The target is a bacterial GIY-YIG domain-containing protein.

Target sequence: MKYIYFLQSRKYNKYIYVGLTNNLKRRFSEHNSDKSKLSTAPYRPFTLIGYIALKVESKARELEQYFKSGSGRAFLKKRILPGEAQRA

Starting minibinder sequence: QFPPFNFNEDITHISFSFPEDFSRNGKAKITGRDKNGKEDSKTVERKGERLKRIDAWVEGDKVKVKVTLEKRVEEYTFPKEQGIIKFDIEQ

Predicted starting complex, target first:
């Protein structure tokens, strides 16, 4: 089972990280660890705001690339922006 | 909007939470489509309630969909043959 997952920084709420893992709980804990050496460490702590579970790795990588693309990021930003800012 | 999710091929679960200040008005439309293009749709009116989360998953020969609001949960079932699921969330 592969998971595409989406993390939002609680400190910098416009920062969204897209990742791929075979162990979602472990990977999420790693991102939030005080000892994290991941590239996301400066943006801790994170909220897990969504995931997609898939059986096939090649399809998971295709979908991950979509969410890392301009179109996928625009979708993620629109979903996470404050509602009142979206109405302005 | 969300991309379509094909539960007939590789996707087994999806889950997405929504921020507290996401729009509280409008509709959430859930469409299940089969391989022949036949569609069935369900509609959830938010009516001022915060949309908290959407979930969908394969359960046997069905796709289950759960929409969680502040005061209620709406649940829908599609036959797996209609397992191309699309969410249209108004703002």
């Amino acid at each position: 089972m592969k998971y595409i997952y989406f993390l939002q920084s609680r400190k910098y709420n416009k920062y969204i990280y897209v990742g791929l893992t075979n162990n979602l709980k472990r990977r999420f804990s790693e991102h939030n660890s005080d000892k994290s050496k991941l590239s996301t460490a400066p943006y801790r702590p994170f909220t897990l705001i969504g995931y997609i579970a898939l059986k096939v790795e090649s399809k998971a990588r295709e979908l991950e690339q979509y969410f890392k693309s301009g179109s996928g990021r625009a979708f993620l930003k629109k979903r996470i922006l404050p509602g009142e800012a979206q109405r302005a | 909007q969300f991309p379509p999710f094909n539960f007939n091929e590789d996707i087994t679960h999806i889950s997405f939470s929504f921020p507290e200040d996401f729009s509280r008005n409008g509709k959430a439309k859930i469409t299940g489509r089969d391989k022949n293009g036949k569609e069935d749709s369900k509609t959830v009116e938010r009516k001022g309630e915060r949309l908290k989360r959407i979930d969908a998953w394969v359960e046997g020969d069905k796709v289950k969909v759960k929409v969680t609001l502040e005061k209620r949960v709406e649940e829908y079932t599609f036959p797996k043959e209609q397992g191309i699921i699309k969410f249209d969330i108004e703002q």

All structures and binding effects described here are computed predictions, not measurements.

## Round 1: Ile11

The variant with tyrosine in place of the binder's Ile11 is predicted to be a weaker binder. This loop residue keeps its contacts with target Ile52 and Leu54 and now reaches Leu63, while binder Asp10 loses contact with Leu54. The larger, polar-tipped ring may fit this hydrophobic patch less well than isoleucine. The starting design stays.

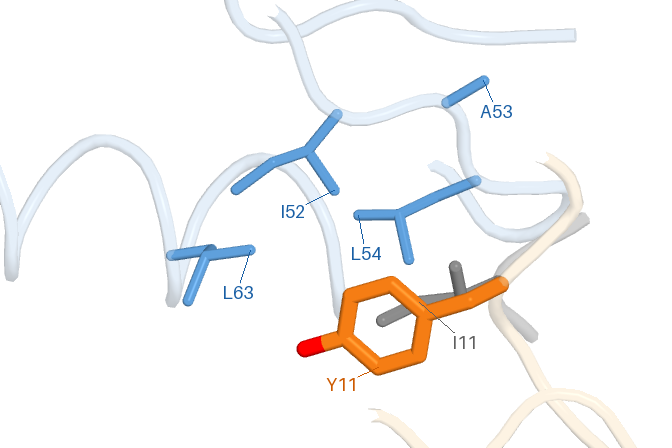
Tyrosine in place of Ile11, with the old side chain gray, the new one orange, and target Ile52, Ala53, Leu54 and Leu63 blue. Only one of the repeated predictions is pictured each time, with dashes for its possible hydrogen bonds; the discussion ignores those that don't recur across predictions.

## Round 2: Gln1

With asparagine in place of the binder's Gln1, predicted binding stays level. Glutamine only grazes target Phe75, and the shorter amide grazes Phe75 and Arg79. Elsewhere, binder His13 gains contact with target Ala53, and binder Ser17 with target Ile49, without evident benefit. Gln1 is retained.

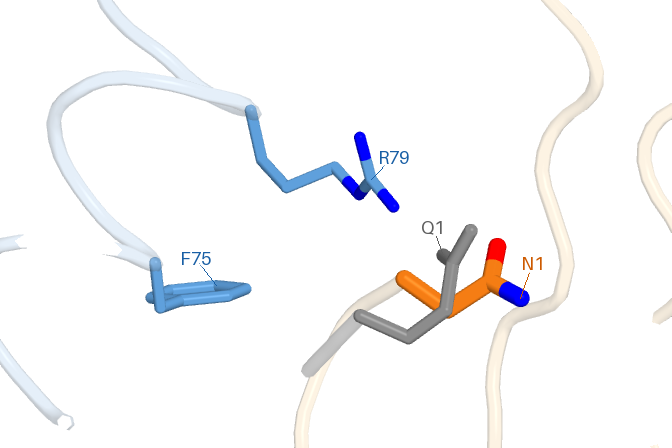
Asparagine in place of Gln1, near target Phe75 and Arg79.

## Round 3: Phe16

Incorporating valine in place of the binder's Phe16 is expected to reduce affinity. From the binder's first strand, phenylalanine rests against target Phe6, Gly50 and Ile52, whereas valine contacts only Arg79. The small side chain probably leaves hydrophobic surface unfilled, and the substitution is dropped.

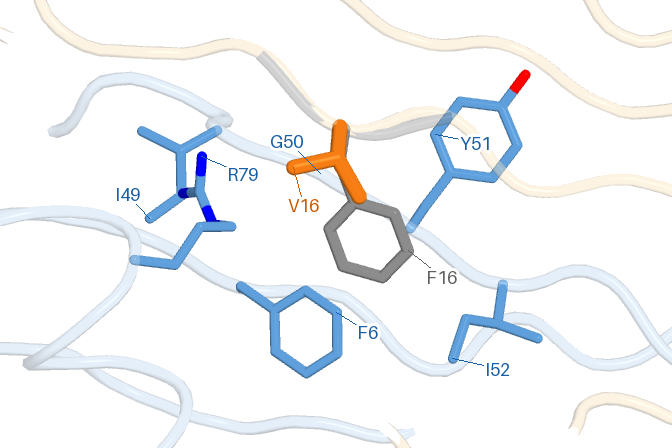
Valine in place of Phe16, with target Phe6, Gly50, Ile52 and Arg79.

## Round 4: Phe2

The variant with leucine in place of the binder's Phe2 is modelled as equivalent to the best design so far. Both side chains lie against Phe75 on a target helix, suggesting that this loop contact does not require an aromatic ring. Phe2 stays.

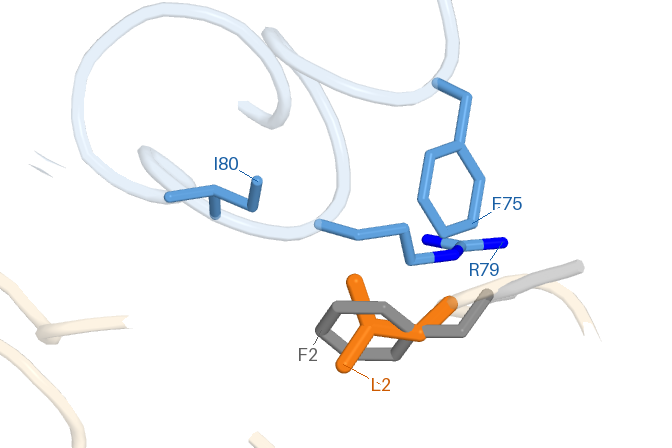
Leucine in place of Phe2, beside target Phe75, Arg79 and Ile80.

## Round 5: Asp10

With asparagine in place of the binder's Asp10, computed binding is essentially unchanged. The loop residue keeps its contacts with target Leu54 and Lys59 and its backbone hydrogen bond with Lys55. It gives up contact with Val56 but adds a side-chain hydrogen bond to the Lys55 backbone. The negative charge appears dispensable, although the substitution is not kept.

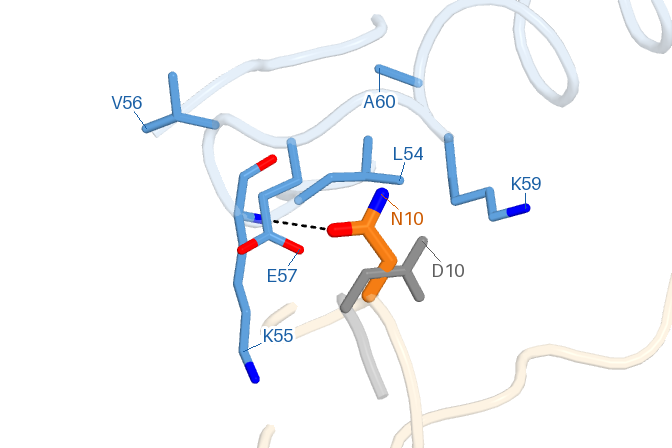
Asparagine in place of Asp10, with target Leu54, Lys55, Val56 and Lys59.

## Round 6: Phe16

Incorporating tyrosine in place of the binder's Phe16 is predicted to lower affinity. The ring leaves target Phe6, Gly50 and Ile52 and lies against Ile49 instead. Aromatic character alone is therefore insufficient, perhaps because the added hydroxyl is hard to accommodate in a largely nonpolar site. Phenylalanine remains.

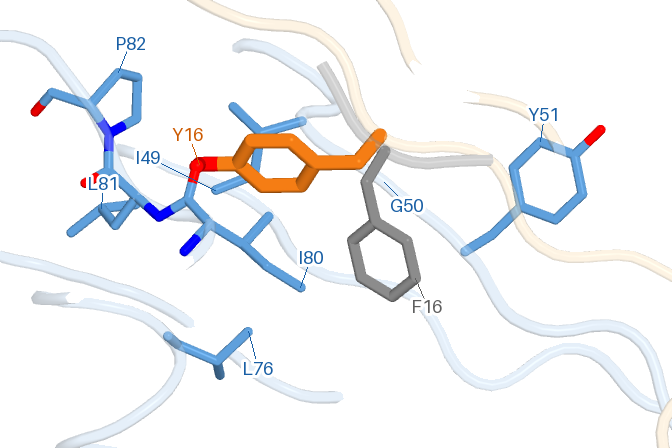
Tyrosine in place of Phe16, with target Ile49, Gly50, Tyr51 and Ile80.

## Round 7: Arg24

The variant with histidine in place of the binder's Arg24 is predicted to bind about as well as the best design so far. Neither side chain makes lasting contact with the target from this loop, which probably explains the indifference. Binder Ser17 again picks up contact with target Ile49, and the substitution is set aside.

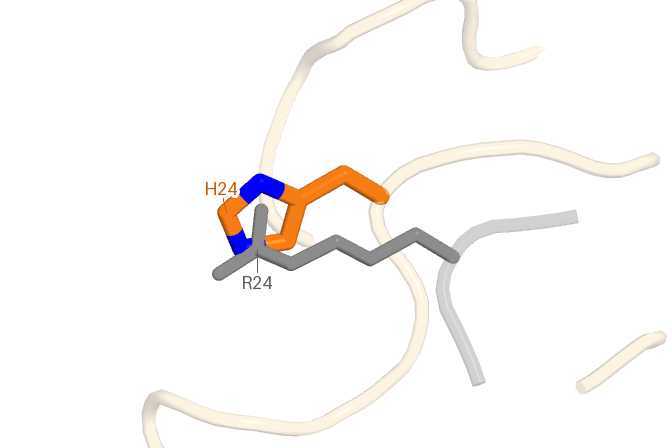
Histidine in place of Arg24, with no target residue close enough to draw.

## Round 8: Asp21

With phenylalanine in place of the binder's Asp21, modelled binding holds steady. Both residues sit against Pro82 in a target loop. Aromatic rings often stack well on proline, but this one finds no further partner, and Asp21 is retained.

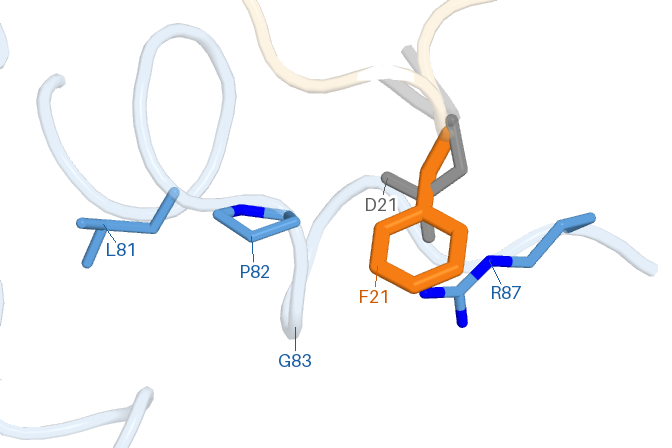
Phenylalanine in place of Asp21, near target Leu81, Pro82, Gly83 and Arg87.

## Round 9: Arg24

Incorporating glutamate in place of the binder's Arg24 is not expected to alter affinity. The charge is reversed, but the residue remains clear of the target, and the added contact between binder Ser17 and target Ile49 recurs. Charge seems unimportant at position 24, and arginine stays.

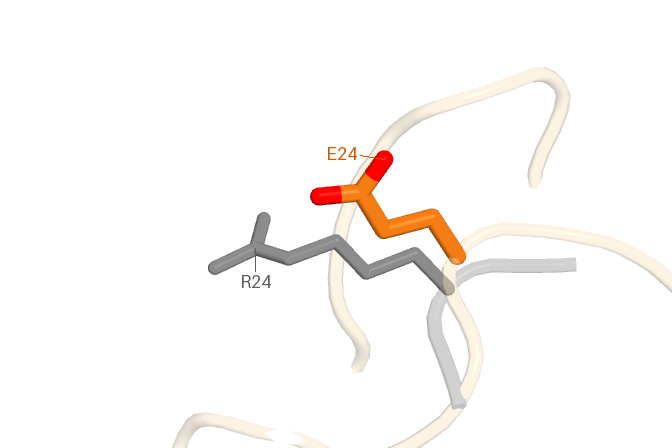
Glutamate in place of Arg24, with no target residue within drawing range.

## Round 10: Gln91

The variant with alanine in place of the binder's Gln91 is computed to match the best design so far. The terminal glutamine only brushes target Lys78 and Gln86, and alanine makes no persistent contact. Those light contacts apparently contribute little in this design. The substitution is not adopted.

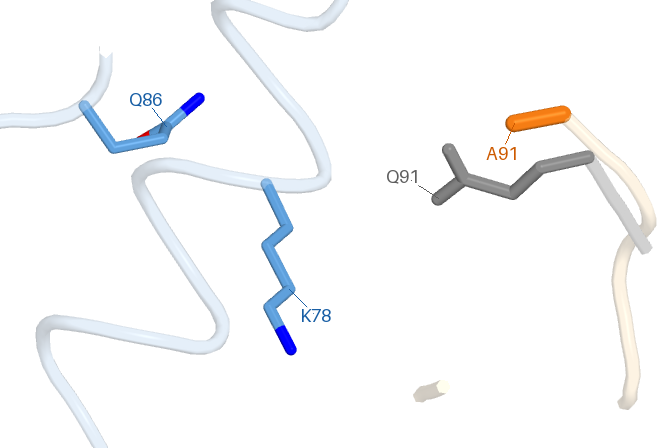
Alanine in place of Gln91, near target Lys78 and Gln86.

## Round 11: Asp21

With tyrosine in place of the binder's Asp21, predicted binding stays level. Like aspartate and phenylalanine, tyrosine rests on target Pro82, so this contact seems to tolerate very different chemistry. Binder Pro3 also gains contact with target Tyr66, and binder Phe16 with target Phe75, to no clear advantage. Aspartate stays.

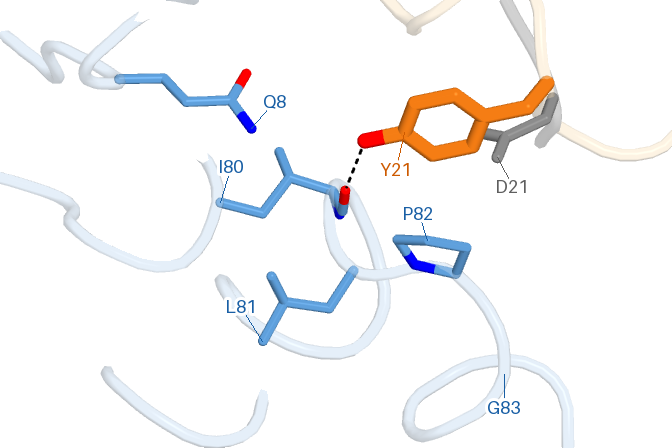
Tyrosine in place of Asp21, with target Ile80, Leu81, Pro82 and Gly83.

## Round 12: Phe16

Incorporating glutamine in place of the binder's Phe16 is expected to reduce affinity. Contacts with target Phe6, Gly50 and Ile52 give way to a hydrogen bond to the target's Arg79 backbone, and the binder settles in a different position. Binder Ser17 gains target Ile49, and binder Phe22 and Gln91 gain target Pro82, while binder Asp10 loses target Leu54.

Together with valine and tyrosine, this suggests that position 16 favors a side chain that is both large and fully nonpolar. The starting design is still the best design so far.

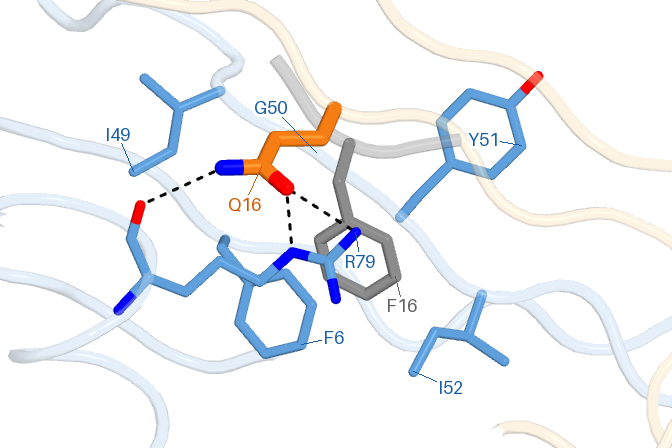
Glutamine in place of Phe16, with target Phe6, Gly50, Ile52 and Arg79.

## Round 13: Ser17

The variant with threonine in place of the binder's Ser17 is predicted to be an equivalent binder. Both residues pair backbone to backbone with target Ile49, and both hydrogen bond to its backbone through their hydroxyl. The extra methyl group adds no contact on this strand, and serine is retained.

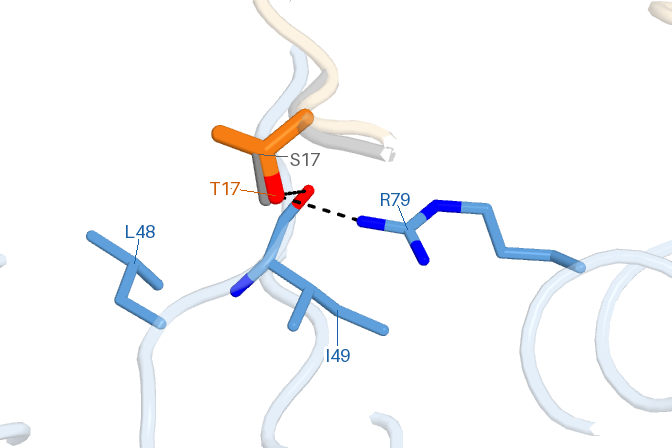
Threonine in place of Ser17, beside target Leu48, Ile49 and Arg79.

## Round 14: Asn25

With aspartate in place of the binder's Asn25, computed binding is about the same. Neither residue engages the target consistently from this loop, so the new charge presumably lacks a stable partner. The substitution is not kept.

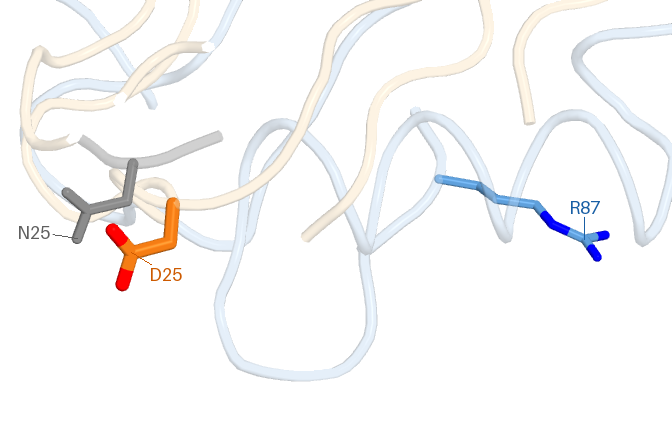
Aspartate in place of Asn25, with target Arg87.

## Round 15: Ser17

Incorporating phenylalanine in place of the binder's Ser17 is predicted to boost affinity. The hydroxyl's hydrogen bond is lost, but backbone pairing with target Ile49 survives, and the new residue lies across Leu48, Ile49, Gly50 and Tyr51. Covering this stretch of target strand, which serine and threonine are too small to do, probably accounts for the gain.

Binder Pro3, Phe5 and Phe22 also gain contacts with target Tyr66, Phe67 and Leu81, respectively. Binder Phe16 loses Gly50 and Ile52, so its value does not seem tied to those particular partners. This variant becomes the best design so far.

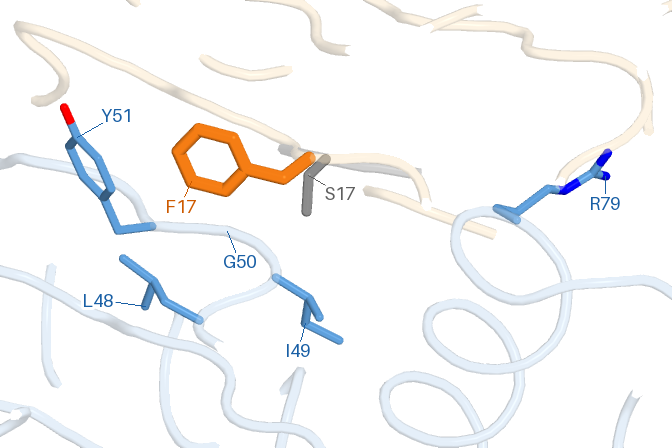
Phenylalanine in place of Ser17, with target Leu48, Ile49, Gly50 and Tyr51.

## Round 16: Pro4

The variant with serine in place of the binder's Pro4 is predicted to be a greatly improved binder relative to the Phe17 design. Neither residue makes sustained contact with the target, and elsewhere binder Asp10 merely loses contact with target Lys59, so the contacts do not explain the result. Removing proline's backbone constraint may help the loop seat its neighboring residues, but this is conjecture. Ser4 is carried forward with Phe17.

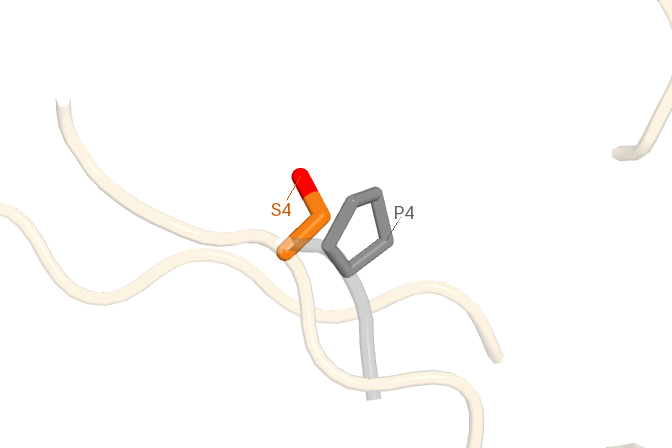
Serine in place of Pro4, with no target residue near enough to show.

## Round 17: Glu90

With arginine in place of the binder's Glu90, modelled binding stays level with the best design so far. Glutamate only skims target Arg79, whereas arginine lies against it, so added contact may be offset by repulsion between like charges. Binder Asp10 also gains a backbone hydrogen bond with target Lys55, while losing its packing there and its side-chain bonds to the Lys55 and Val56 backbone. Glu90 is retained.

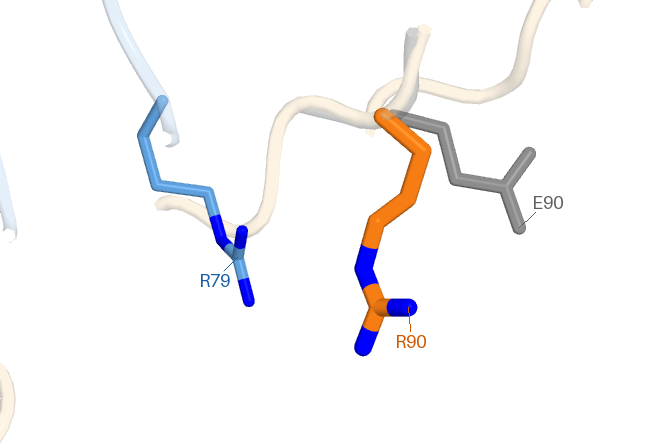
Arginine in place of Glu90, beside target Arg79.

## The final design

The best design overall carries phenylalanine in place of Ser17 and serine in place of Pro4. It is predicted to bind far better than the starting design, and its interface is modelled with confidence.

Final sequence: QFPSFNFNEDITHISFFFPEDFSRNGKAKITGRDKNGKEDSKTVERKGERLKRIDAWVEGDKVKVKVTLEKRVEEYTFPKEQGIIKFDIEQ

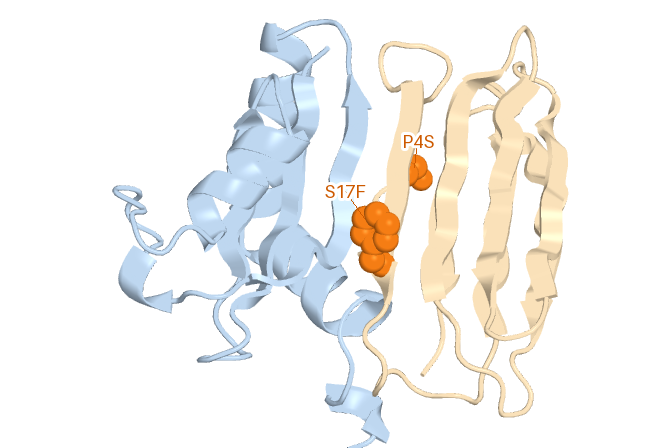
The final complex, with the target pale blue, the binder pale orange, and the side chains that differ from the start as orange spheres.

## What the target favors

The predictions favor a binder strand paired with the target's strand, with backbone hydrogen bonds from binder residues 12, 13, 15 and 17 to target Ala53, Tyr51 and Ile49. Hydrophobic side chains build on this pairing. Phenylalanine at binder position 17 covers target Leu48 through Tyr51. Position 16 also favors phenylalanine, which in the final model contacts target Phe75 and Ile80, and position 11 prefers isoleucine to tyrosine against target Ile52 and Leu54.

The binder's N-terminal loop lays Phe2, Pro3 and Phe5 across target Tyr66, Phe67 and Phe75. Leucine also serves at position 2, and serine is strongly favored over proline at position 4. Binder Phe18, Pro19 and Phe22 cover the target from Arg79 to Pro82, and binder Asp88 forms a salt bridge with Arg79, though these positions are untested.

The predictions argue against small or polar side chains at binder position 16, even tyrosine, and against tyrosine at position 11. The substitutions tried at positions 1, 10, 21, 24, 25, 90 and 91 make little difference, so the nonpolar contacts along the paired strands and the backbone of the N-terminal loop appear to deserve the most attention.